Interviewer: The target is adenylate kinase: MNIVLLGPPGAGKGTLAKTLTKEFKIAHISTGDMLREAVKKGADIGKTAKKYMDRGELVPDDIVVSIVAARVSGEDLKNGFLLDGFPRNEKQADRLDNSLNETGKKLDLVLYLKTSQATSIKRLSGRIVCVKCDANFHLTNMPPRRKGVCDYCAGKLIQRDDDREATVKRRLTVYESQTRSLIDYYKQKGILREVSGDLDIEQLFKSAKMLFEREGLS

The starting design is a 69-residue minibinder: MTFKEKSKKMIDLFERMKRNLFALHKARPKSKENQEYFERSLDLLIFNFEEDYESLEFQHEYDLELENQ

Predicted complex (target, then binder):
Amino acid sequence: MNIVLLGPPGAGKGTLAKTLTKEFKIAHISTGDMLREAVKKGADIGKTAKKYMDRGELVPDDIVVSIVAARVSGEDLKNGFLLDGFPRNEKQADRLDNSLNETGKKLDLVLYLKTSQATSIKRLSGRIVCVKCDANFHLTNMPPRRKGVCDYCAGKLIQRDDDREATVKRRLTVYESQTRSLIDYYKQKGILREVSGDLDIEQLFKSAKMLFEREGLS
Amino acid sequence: MTFKEKSKKMIDLFERMKRNLFALHKARPKSKENQEYFERSLDLLIFNFEEDYESLEFQHEYDLELENQ
């Protein structure tokens, strides 16, 4: 079962990916997954973060495709994988297809979380941060024990500046502009399937699971 | 957004991640209830990082296309 997960900012891709990969016992391939594994193993998170900081730039497409190709060629992926955060455009999608084909593999399905602007704004606007210690909370997903007060240092919690509605709308416009050709690419290949990203995580998981059963993947 | 501005935003993102991971590790739980809270806190931190990282990547591609028009 080889899946790509697509969705706009605030769609909940990472949360869904974690739940699906656990249910179907497939590998979750993402930057966040690699960080989660490093924390669990007690790895030097500062060294990992410093490596990215020293580069201060996006990873070139060829490097990303090579990392994905090496990862999906591993024998630990016998059940398949879910890619989250890649591909981001049609060029990357074409390179991914070529790389998979070289190892006798293909994508089985691209799952698109079709998400309204209102939902994205609501979910991203719930991100709050402590002004004193920089701890993160979420009004819905990880609320503080006391409203407006940091659980760790009792500092004031505020909305992040980059989560204001106008900024989120601009991010959504950029996303739509950059992903239209990617979505069309996968539609033309006949492997794009949509679920509503407006659903809560439990309903979204149920929708994705039913879709996979209908497609003969589970 | 210029390459220099994007590089600064990427550096700031990883600096924030580094600070948050250090704070989370220092607050490592002593009980099962605190262990679940730790896992949820880590999930939120990963979520915030992925959203911000992807936003910067999409913005970069968008800016490159505008320059090539």
């Amino acid at each position: 079962m080889n899946i790509v997960l697509l969705g706009p900012p605030g769609a909940g891709k990472g949360t869904l990916a974690k739940t699906l990969t656990k249910e179907f016992k497939i590998a979750h391939i993402s930057t966040g997954d690699m960080l989660r594994e490093a924390v669990k193993k007690g790895a030097d998170i500062g060294k990992t973060a410093k490596k990215y900081m020293d580069r201060g730039e996006l990873v070139p497409d060829d490097i990303v495709v090579s990392i994905v190709a090496a990862r999906v060629s591993g024998e630990d992926l016998k059940n398949g994988f879910l890619l989250d955060g890649f591909p981001r455009n049609e060029k990357q999608a074409d390179r991914l297809d070529n790389s998979l084909n070289e190892t006798g593999k293909k994508l089985d399905l691209v799952l698109y979380l079709k998400t309204s602007q209102a939902t994205s704004i609501k979910r991203l606007s719930g991100r709050i941060v402590c002004v004193k210690c920089d701890a993160n909370f979420h009004l819905t997903n990880m609320p503080p024990r006391r409203k407006g007060v940091c659980d760790y240092c009792a500092g004031k919690l505020i909305q992040r500046d980059d989560d204001r509605e106008a900024t989120v709308k601009r991010r959504l416009t950029v996303y739509e502009s950059q992903t239209r050709s990617l979505i069309d690419y996968y539609k033309q290949k006949g492997i794009l399937r949509e679920v509503s990203g407006d659903l809560d995580i439990e309903q979204l998981f149920k929708s994705a699971k039913m879709l996979f059963e209908r497609e003969g993947l589970s | 957004m210029t390459f220099k501005e994007k590089s600064k935003k990427m550096i700031d993102l990883f600096e924030r991640m580094k600070r948050n991971l250090f704070a989370l590790h220092k607050a490592r739980p002593k009980s099962k209830e605190n262990q679940e809270y730790f896992e949820r806190s880590l999930d939120l931190l990963i979520f915030n990082f992925e959203e911000d990282y992807e936003s910067l990547e999409f913005q970069h591609e968008y800016d490159l296309e505008l320059e090539n028009q």

How does it sit?

Designer: Its second helix runs along the target, setting acidic side chains against target Lys13, Arg88, Arg127 and Arg171. Its first helix touches target Met53 and Asp134. All structures and outcomes here are computed predictions, not laboratory measurements.

Interviewer: Suppose the binder has phenylalanine in place of Ser55, which hydrogen-bonds to target Arg171, and isoleucine in place of Glu61, which touches target Gln178. An upgrade?

Designer: No, a large predicted downgrade. Both still touch those partners, but the hydrogen bond goes, as does binder Glu57's salt bridge to target Arg88. Greasy side chains may suit this polar patch poorly.

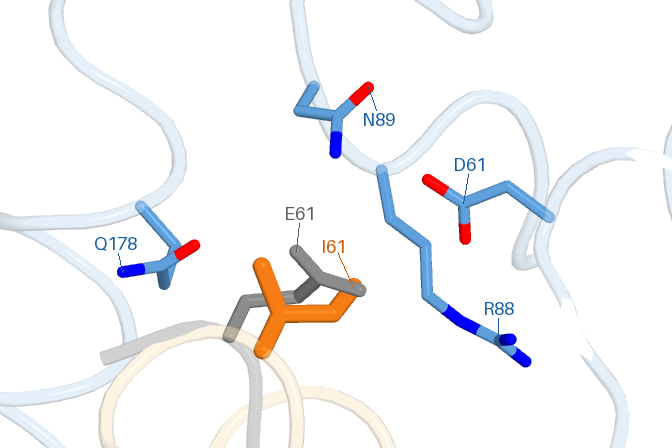
Isoleucine (orange) in place of Glu61 (gray), with target Asp61, Arg88 and Gln178 in blue. Dashes in these pictures mark polar contacts in a single prediction; the text counts only contacts that most of the models share.

Interviewer: Weaker or stronger: asparagine in place of Glu15, proline in place of Glu50 and leucine in place of Glu65?

Designer: Glu15 has no steady partner; Glu50 hydrogen-bonds to target Ser30 and Gly32, and Glu65 to target Gln178. Predicted binding is much weaker, with no reliable placement. Proline may disrupt the helix, though its effect isn't isolated.

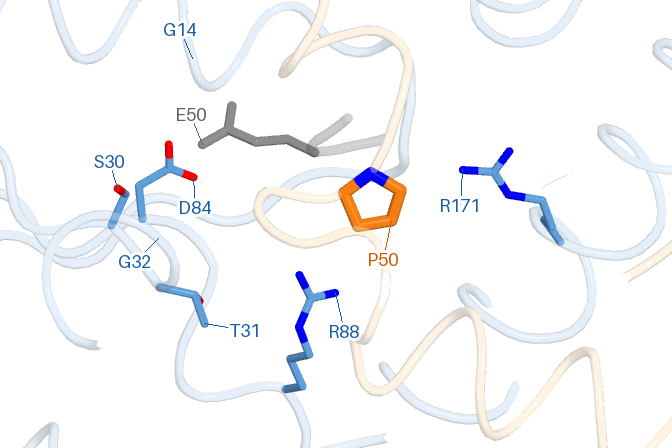
Proline in place of Glu50, near target Ser30, Thr31 and Gly32.

Interviewer: Say we put histidine in place of Glu54, which pairs with target Lys13, and isoleucine in place of Tyr62, which rests on target Val174, Ser177 and Gln178. Gain, loss or no change?

Designer: A large predicted loss. No convincing complex forms, perhaps because a salt bridge and an aromatic surface disappear together.

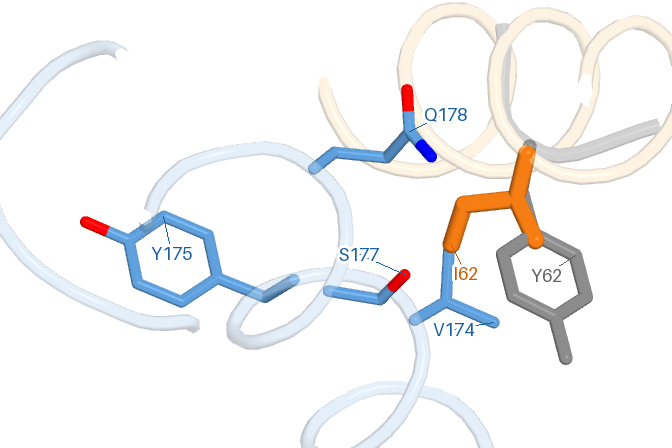
Isoleucine in place of Tyr62, overlaid on the earlier pose, near target Val174, Ser177 and Gln178.

Interviewer: Do leucine in place of Ser41 and methionine in place of Phe58 tighten or loosen the modelled complex?

Designer: Ser41 grazes target Met142 and Tyr152; Phe58 lies against target Arg88, Tyr175, Gln178 and Thr179. The modelled complex is about as tight. Leucine meets Met142, and methionine keeps most of the ring's partners, apparently an adequate substitute.

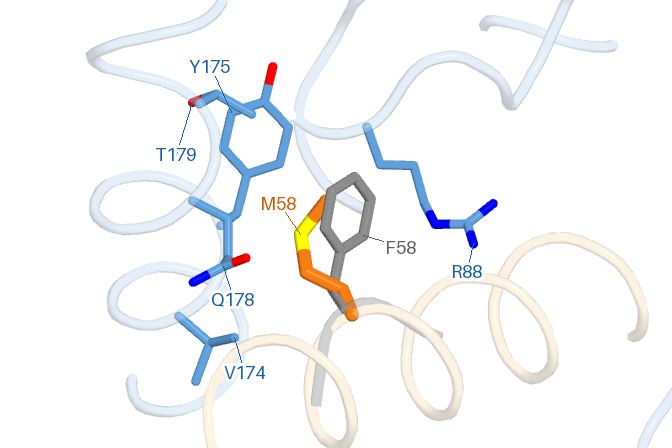
Methionine in place of Phe58, near target Arg88, Tyr175 and Gln178.

Interviewer: Take phenylalanine in place of Ile11, tyrosine in place of Arg19 and threonine in place of Tyr62. A gain-of-binding design?

Designer: Ile11 touches target Met53, Arg19 pairs with target Asp134, and Tyr62 covers the target's Val174 patch. It loses predicted binding. Threonine hydrogen-bonds to target Gln178, but the new rings make little contact, so lost packing and the missing salt bridge may both matter.

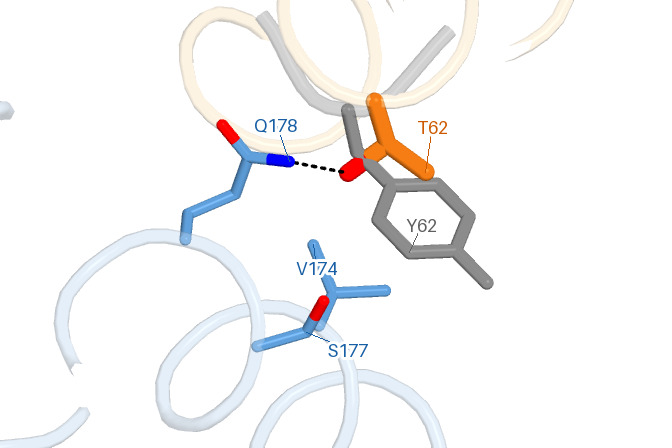
Threonine in place of Tyr62, near target Val174, Ser177 and Gln178.

Interviewer: Would glutamate in place of Ser55, target Arg171's partner, and arginine in place of Glu57, target Arg88's partner, be an upgrade?

Designer: No, a steep predicted downgrade, without a dependable pose. Arginine facing Arg88 plausibly turns attraction into repulsion, though either mutation could contribute.

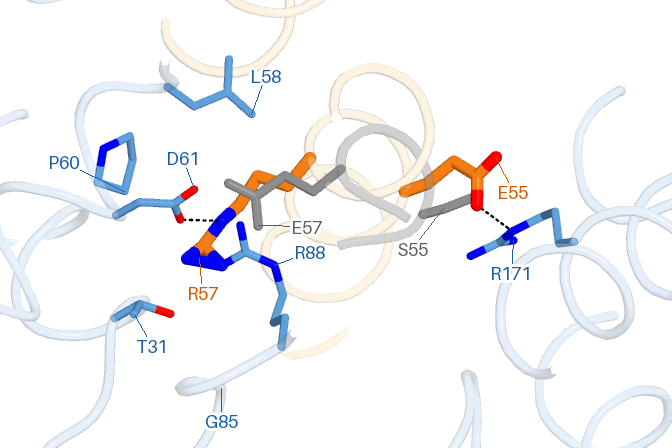
Arginine in place of Glu57 and glutamate in place of Ser55, near target Arg88 and Arg171.

Interviewer: Weaker or stronger: glutamine in place of Phe3, which brushes target Glu57, and isoleucine in place of Phe49, which contacts target Thr31 and Leu35?

Designer: Weaker, in the prediction. Glutamine skims target Leu58, and isoleucine keeps only Leu35, perhaps lacking the ring's reach.

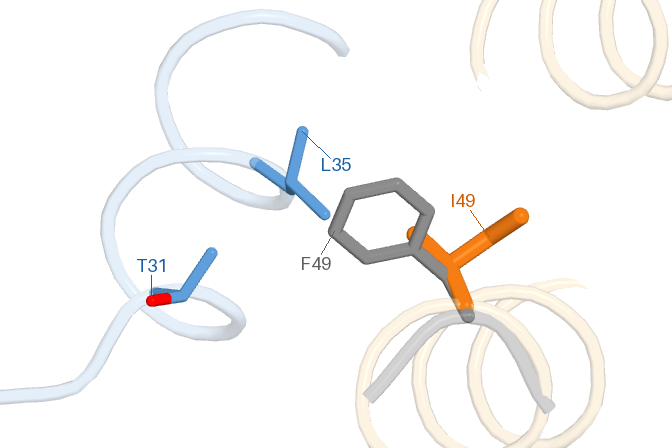
Isoleucine in place of Phe49, near target Thr31 and Leu35.

Interviewer: Say we put histidine in place of Phe3 and tryptophan in place of Ser41, where both old residues only graze the target. Gain, loss or no change?

Designer: A predicted gain, making this the current lead. Histidine hardly touches the target, while tryptophan settles against target Met142 and Tyr152, and binder Phe47 reaches target Leu124 and Arg127. Added packing may help, but neither mutation earns sole credit.

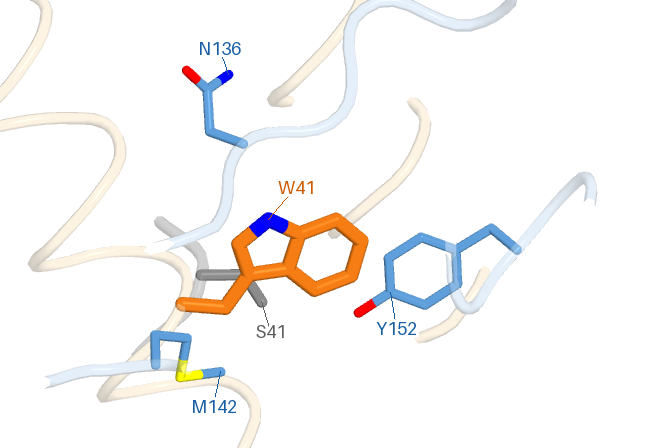
Tryptophan in place of Ser41, near target Asn136, Met142 and Tyr152.

Interviewer: On that lead, do tyrosine in place of His3 and leucine in place of Tyr37 tighten or loosen the modelled complex?

Designer: His3 skims target Val59 and Pro60; Tyr37 touches target Met142 and hydrogen-bonds to target Tyr152. The modelled complex loosens. The new tyrosine finds no steady partner, and leucine keeps Met142 without the hydrogen bond, which may matter in this pose.

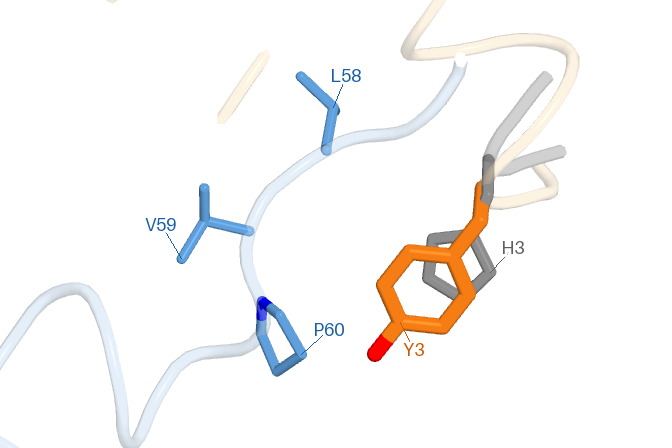
Tyrosine in place of His3, near target Leu58, Val59 and Pro60.

Interviewer: Is binding expected to gain with tyrosine in place of His3, glutamine in place of Met17 and aspartate in place of Phe47?

Designer: His3 makes little contact, Met17 brushes target Leu35, and Phe47 rests on target Leu124 and Arg127. The predicted effect is neutral. The binder shifts: tyrosine meets target Leu58, glutamine hydrogen-bonds to target Asp134 and Asn136, and aspartate pairs with target Lys18. Packing lost at binder positions 14 and 47 may offset that.

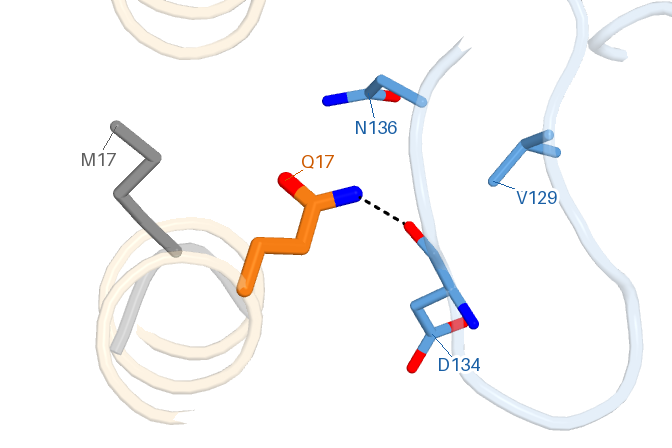
Glutamine in place of Met17, near target Asp134 and Asn136, with the old binder overlaid on the new pose.

Interviewer: Suppose we combine glutamine in place of Met17, near target Leu35, with leucine in place of Tyr37, target Tyr152's partner. An upgrade?

Designer: More of a wash, as predicted. The pose shifts and glutamine makes the same hydrogen bonds, but leucine scarcely reaches target Met142. Gains and losses seem to cancel.

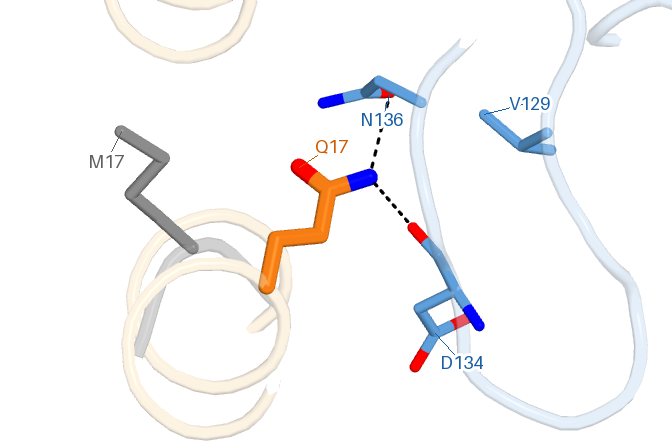
Glutamine in place of Met17, near target Val129, Asp134 and Asn136, with the old binder overlaid on the new pose.

Interviewer: Weaker or stronger: tyrosine in place of Leu44 and lysine in place of Glu50?

Designer: Leu44 nestles among target Asn136, Phe137, His138 and Met142; Glu50 hydrogen-bonds to target Thr31 and Gly32. Predicted binding is weaker. Tyrosine adds a hydrogen bond to Phe137's backbone and lysine pairs with target Asp84, but apparently these don't repay losing Glu50's hydrogen bonds and binder Phe47's packing.

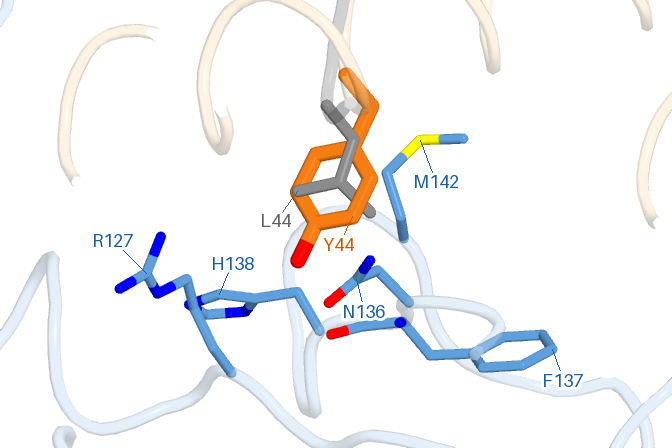
Tyrosine in place of Leu44, near target Asn136, Phe137, His138 and Met142.

Interviewer: Say we put asparagine in place of both Tyr53 and Tyr62. Gain, loss or no change?

Designer: Tyr53 packs and hydrogen-bonds around target Asp62, Ile63 and Val64, while Tyr62 covers the target's Val174 patch. A predicted loss. Binder Asn53 hardly reaches, although Asn62 keeps Val174 and hydrogen-bonds to target Gln178. The smaller side chains probably cover too little surface.

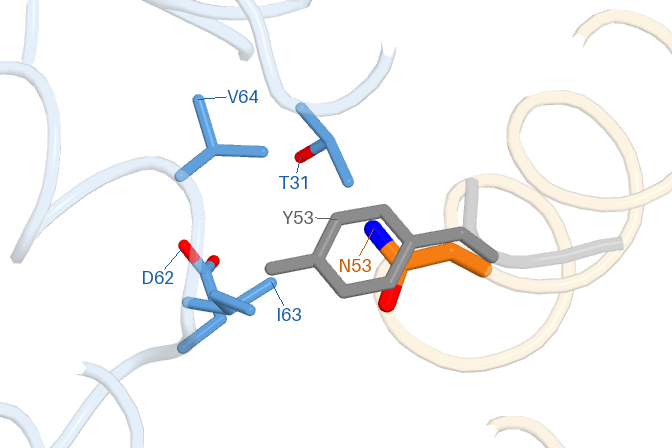
Asparagine in place of Tyr53, near target Thr31, Asp62, Ile63 and Val64.

Interviewer: Do lysine in place of Met10, histidine in place of Tyr37 and lysine in place of Glu61 tighten or loosen the modelled complex?

Designer: In the current lead, Met10 grazes target Ile63, Tyr37 bonds to target Tyr152, and Glu61 pairs with target Arg88. The modelled complex loosens. The replacements touch target Leu58, Met142 and Gln178 respectively, but the hydrogen bond and salt bridge vanish, a likely cost.

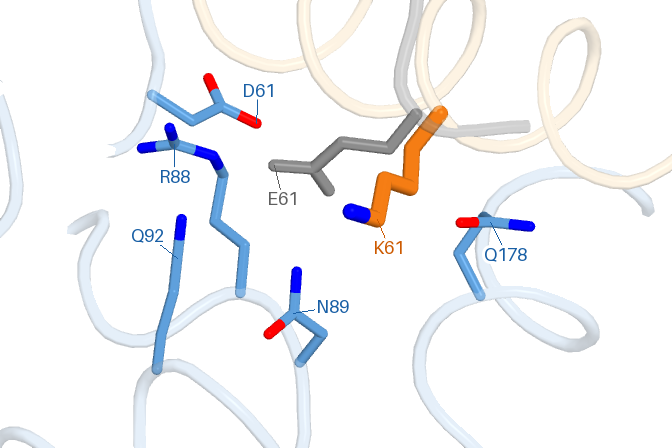
Lysine in place of Glu61, near target Asp61, Arg88 and Gln178.

Interviewer: Does isoleucine in place of Leu21, with asparagine in place of Glu51, count as a gain-of-binding design?

Designer: Leu21 touches target Val39 and Ile45; Glu51 hydrogen-bonds to target Gly10's backbone and pairs with target Arg171. Predicted binding falls sharply. The binder shifts, and isoleucine keeps its neighbors while asparagine loses Glu51's, suggesting that the glutamate is an anchor.

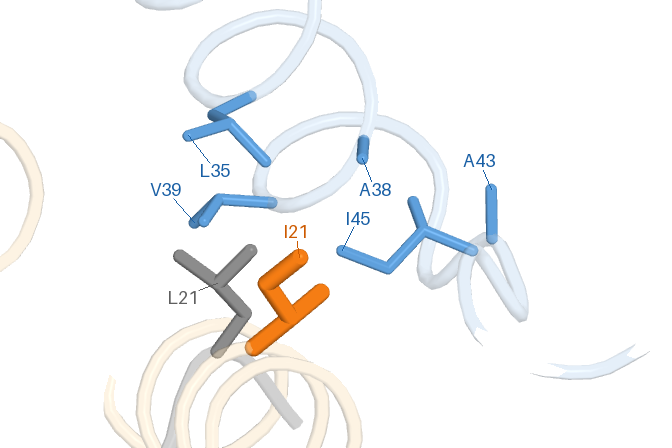
Isoleucine in place of Leu21, near target Ala38, Val39 and Ile45, with the old binder overlaid on the new pose.

Interviewer: Suppose we take glutamine in place of Met17, leucine in place of Tyr37 and serine in place of Trp41. An upgrade?

Designer: Met17 brushes target Leu35, and both rings contact target Met142 and Tyr152. Yes, a large predicted upgrade, and it becomes the current lead. In a shifted pose, glutamine bonds to target Asp134 and Asn136, serine hydrogen-bonds to Tyr152, and binder Leu21, Leu24 and Leu37 gather around that ring. Only Ser41 separates this from the earlier Gln17 and Leu37 design, so tryptophan's bulk probably obstructs this particular arrangement.

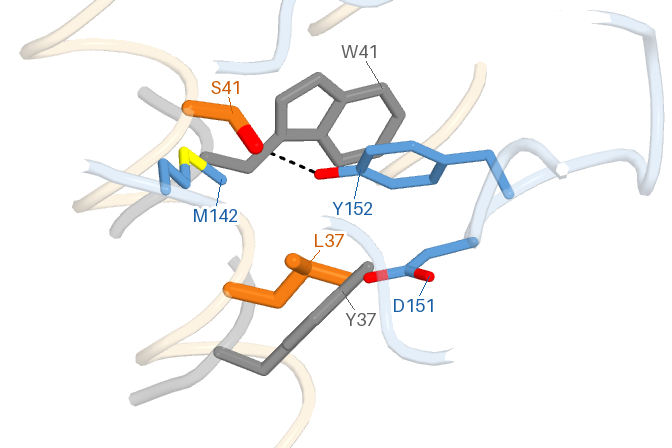
Leucine in place of Tyr37 and serine in place of Trp41, near target Met142 and Tyr152, with the old binder overlaid on the new pose.

Interviewer: Weaker or stronger: methionine in place of Arg28 and proline in place of Leu37, where both old residues lean on target Tyr152?

Designer: Weaker, by prediction. Methionine, in the loop, keeps Tyr152 and removes a like charge near target Arg145. But proline scarcely reaches the ring and binder Leu21 loses it, so the leucine cluster seems to unravel.

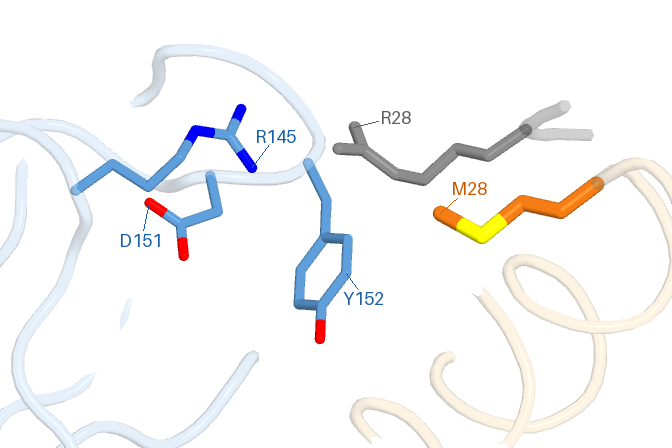
Methionine in place of Arg28, near target Arg145, Asp151 and Tyr152.

Interviewer: Which design comes out best overall?

Designer: The one with histidine in place of Phe3, glutamine in place of Met17 and leucine in place of Tyr37, with Ser41 restored. Its interface is confidently modelled, and its predicted binding is far better than the start's: MTHKEKSKKMIDLFERQKRNLFALHKARPKSKENQELFERSLDLLIFNFEEDYESLEFQHEYDLELENQ

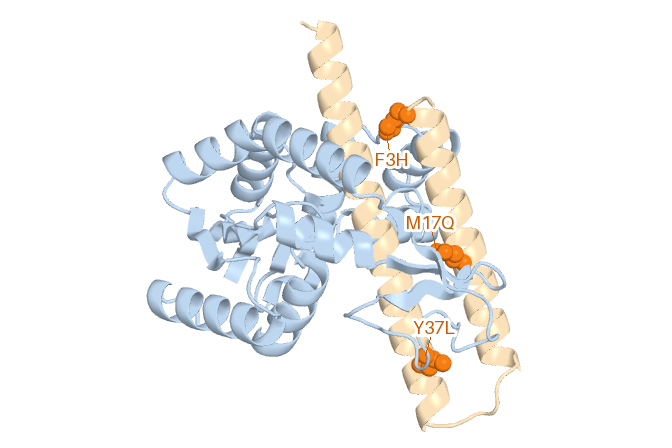
The final complex, with the target pale blue, the binder pale orange and side chains differing from the start as orange spheres.

Interviewer: What does this target want from a binder?

Designer: The predictions favor an acidic second helix: Asp43, Asp52, Glu54 and Glu57 facing target lysines and arginines, with Glu50 and Glu51 bonding to target glycine backbones. They favor hydrophobic bulk at binder positions 44 and 58, and keeping Phe49, Tyr53 and Tyr62. They also favor Gln17, reaching target Asp134 and Asn136, together with Leu37 and a small Ser41 beside target Tyr152.

Because mutations come in groups, most single-position lessons are tentative. Still, the predictions disfavor helical prolines, reversing the interface's acidic charges, and trading its broad aromatic rings for short side chains without compensating contacts.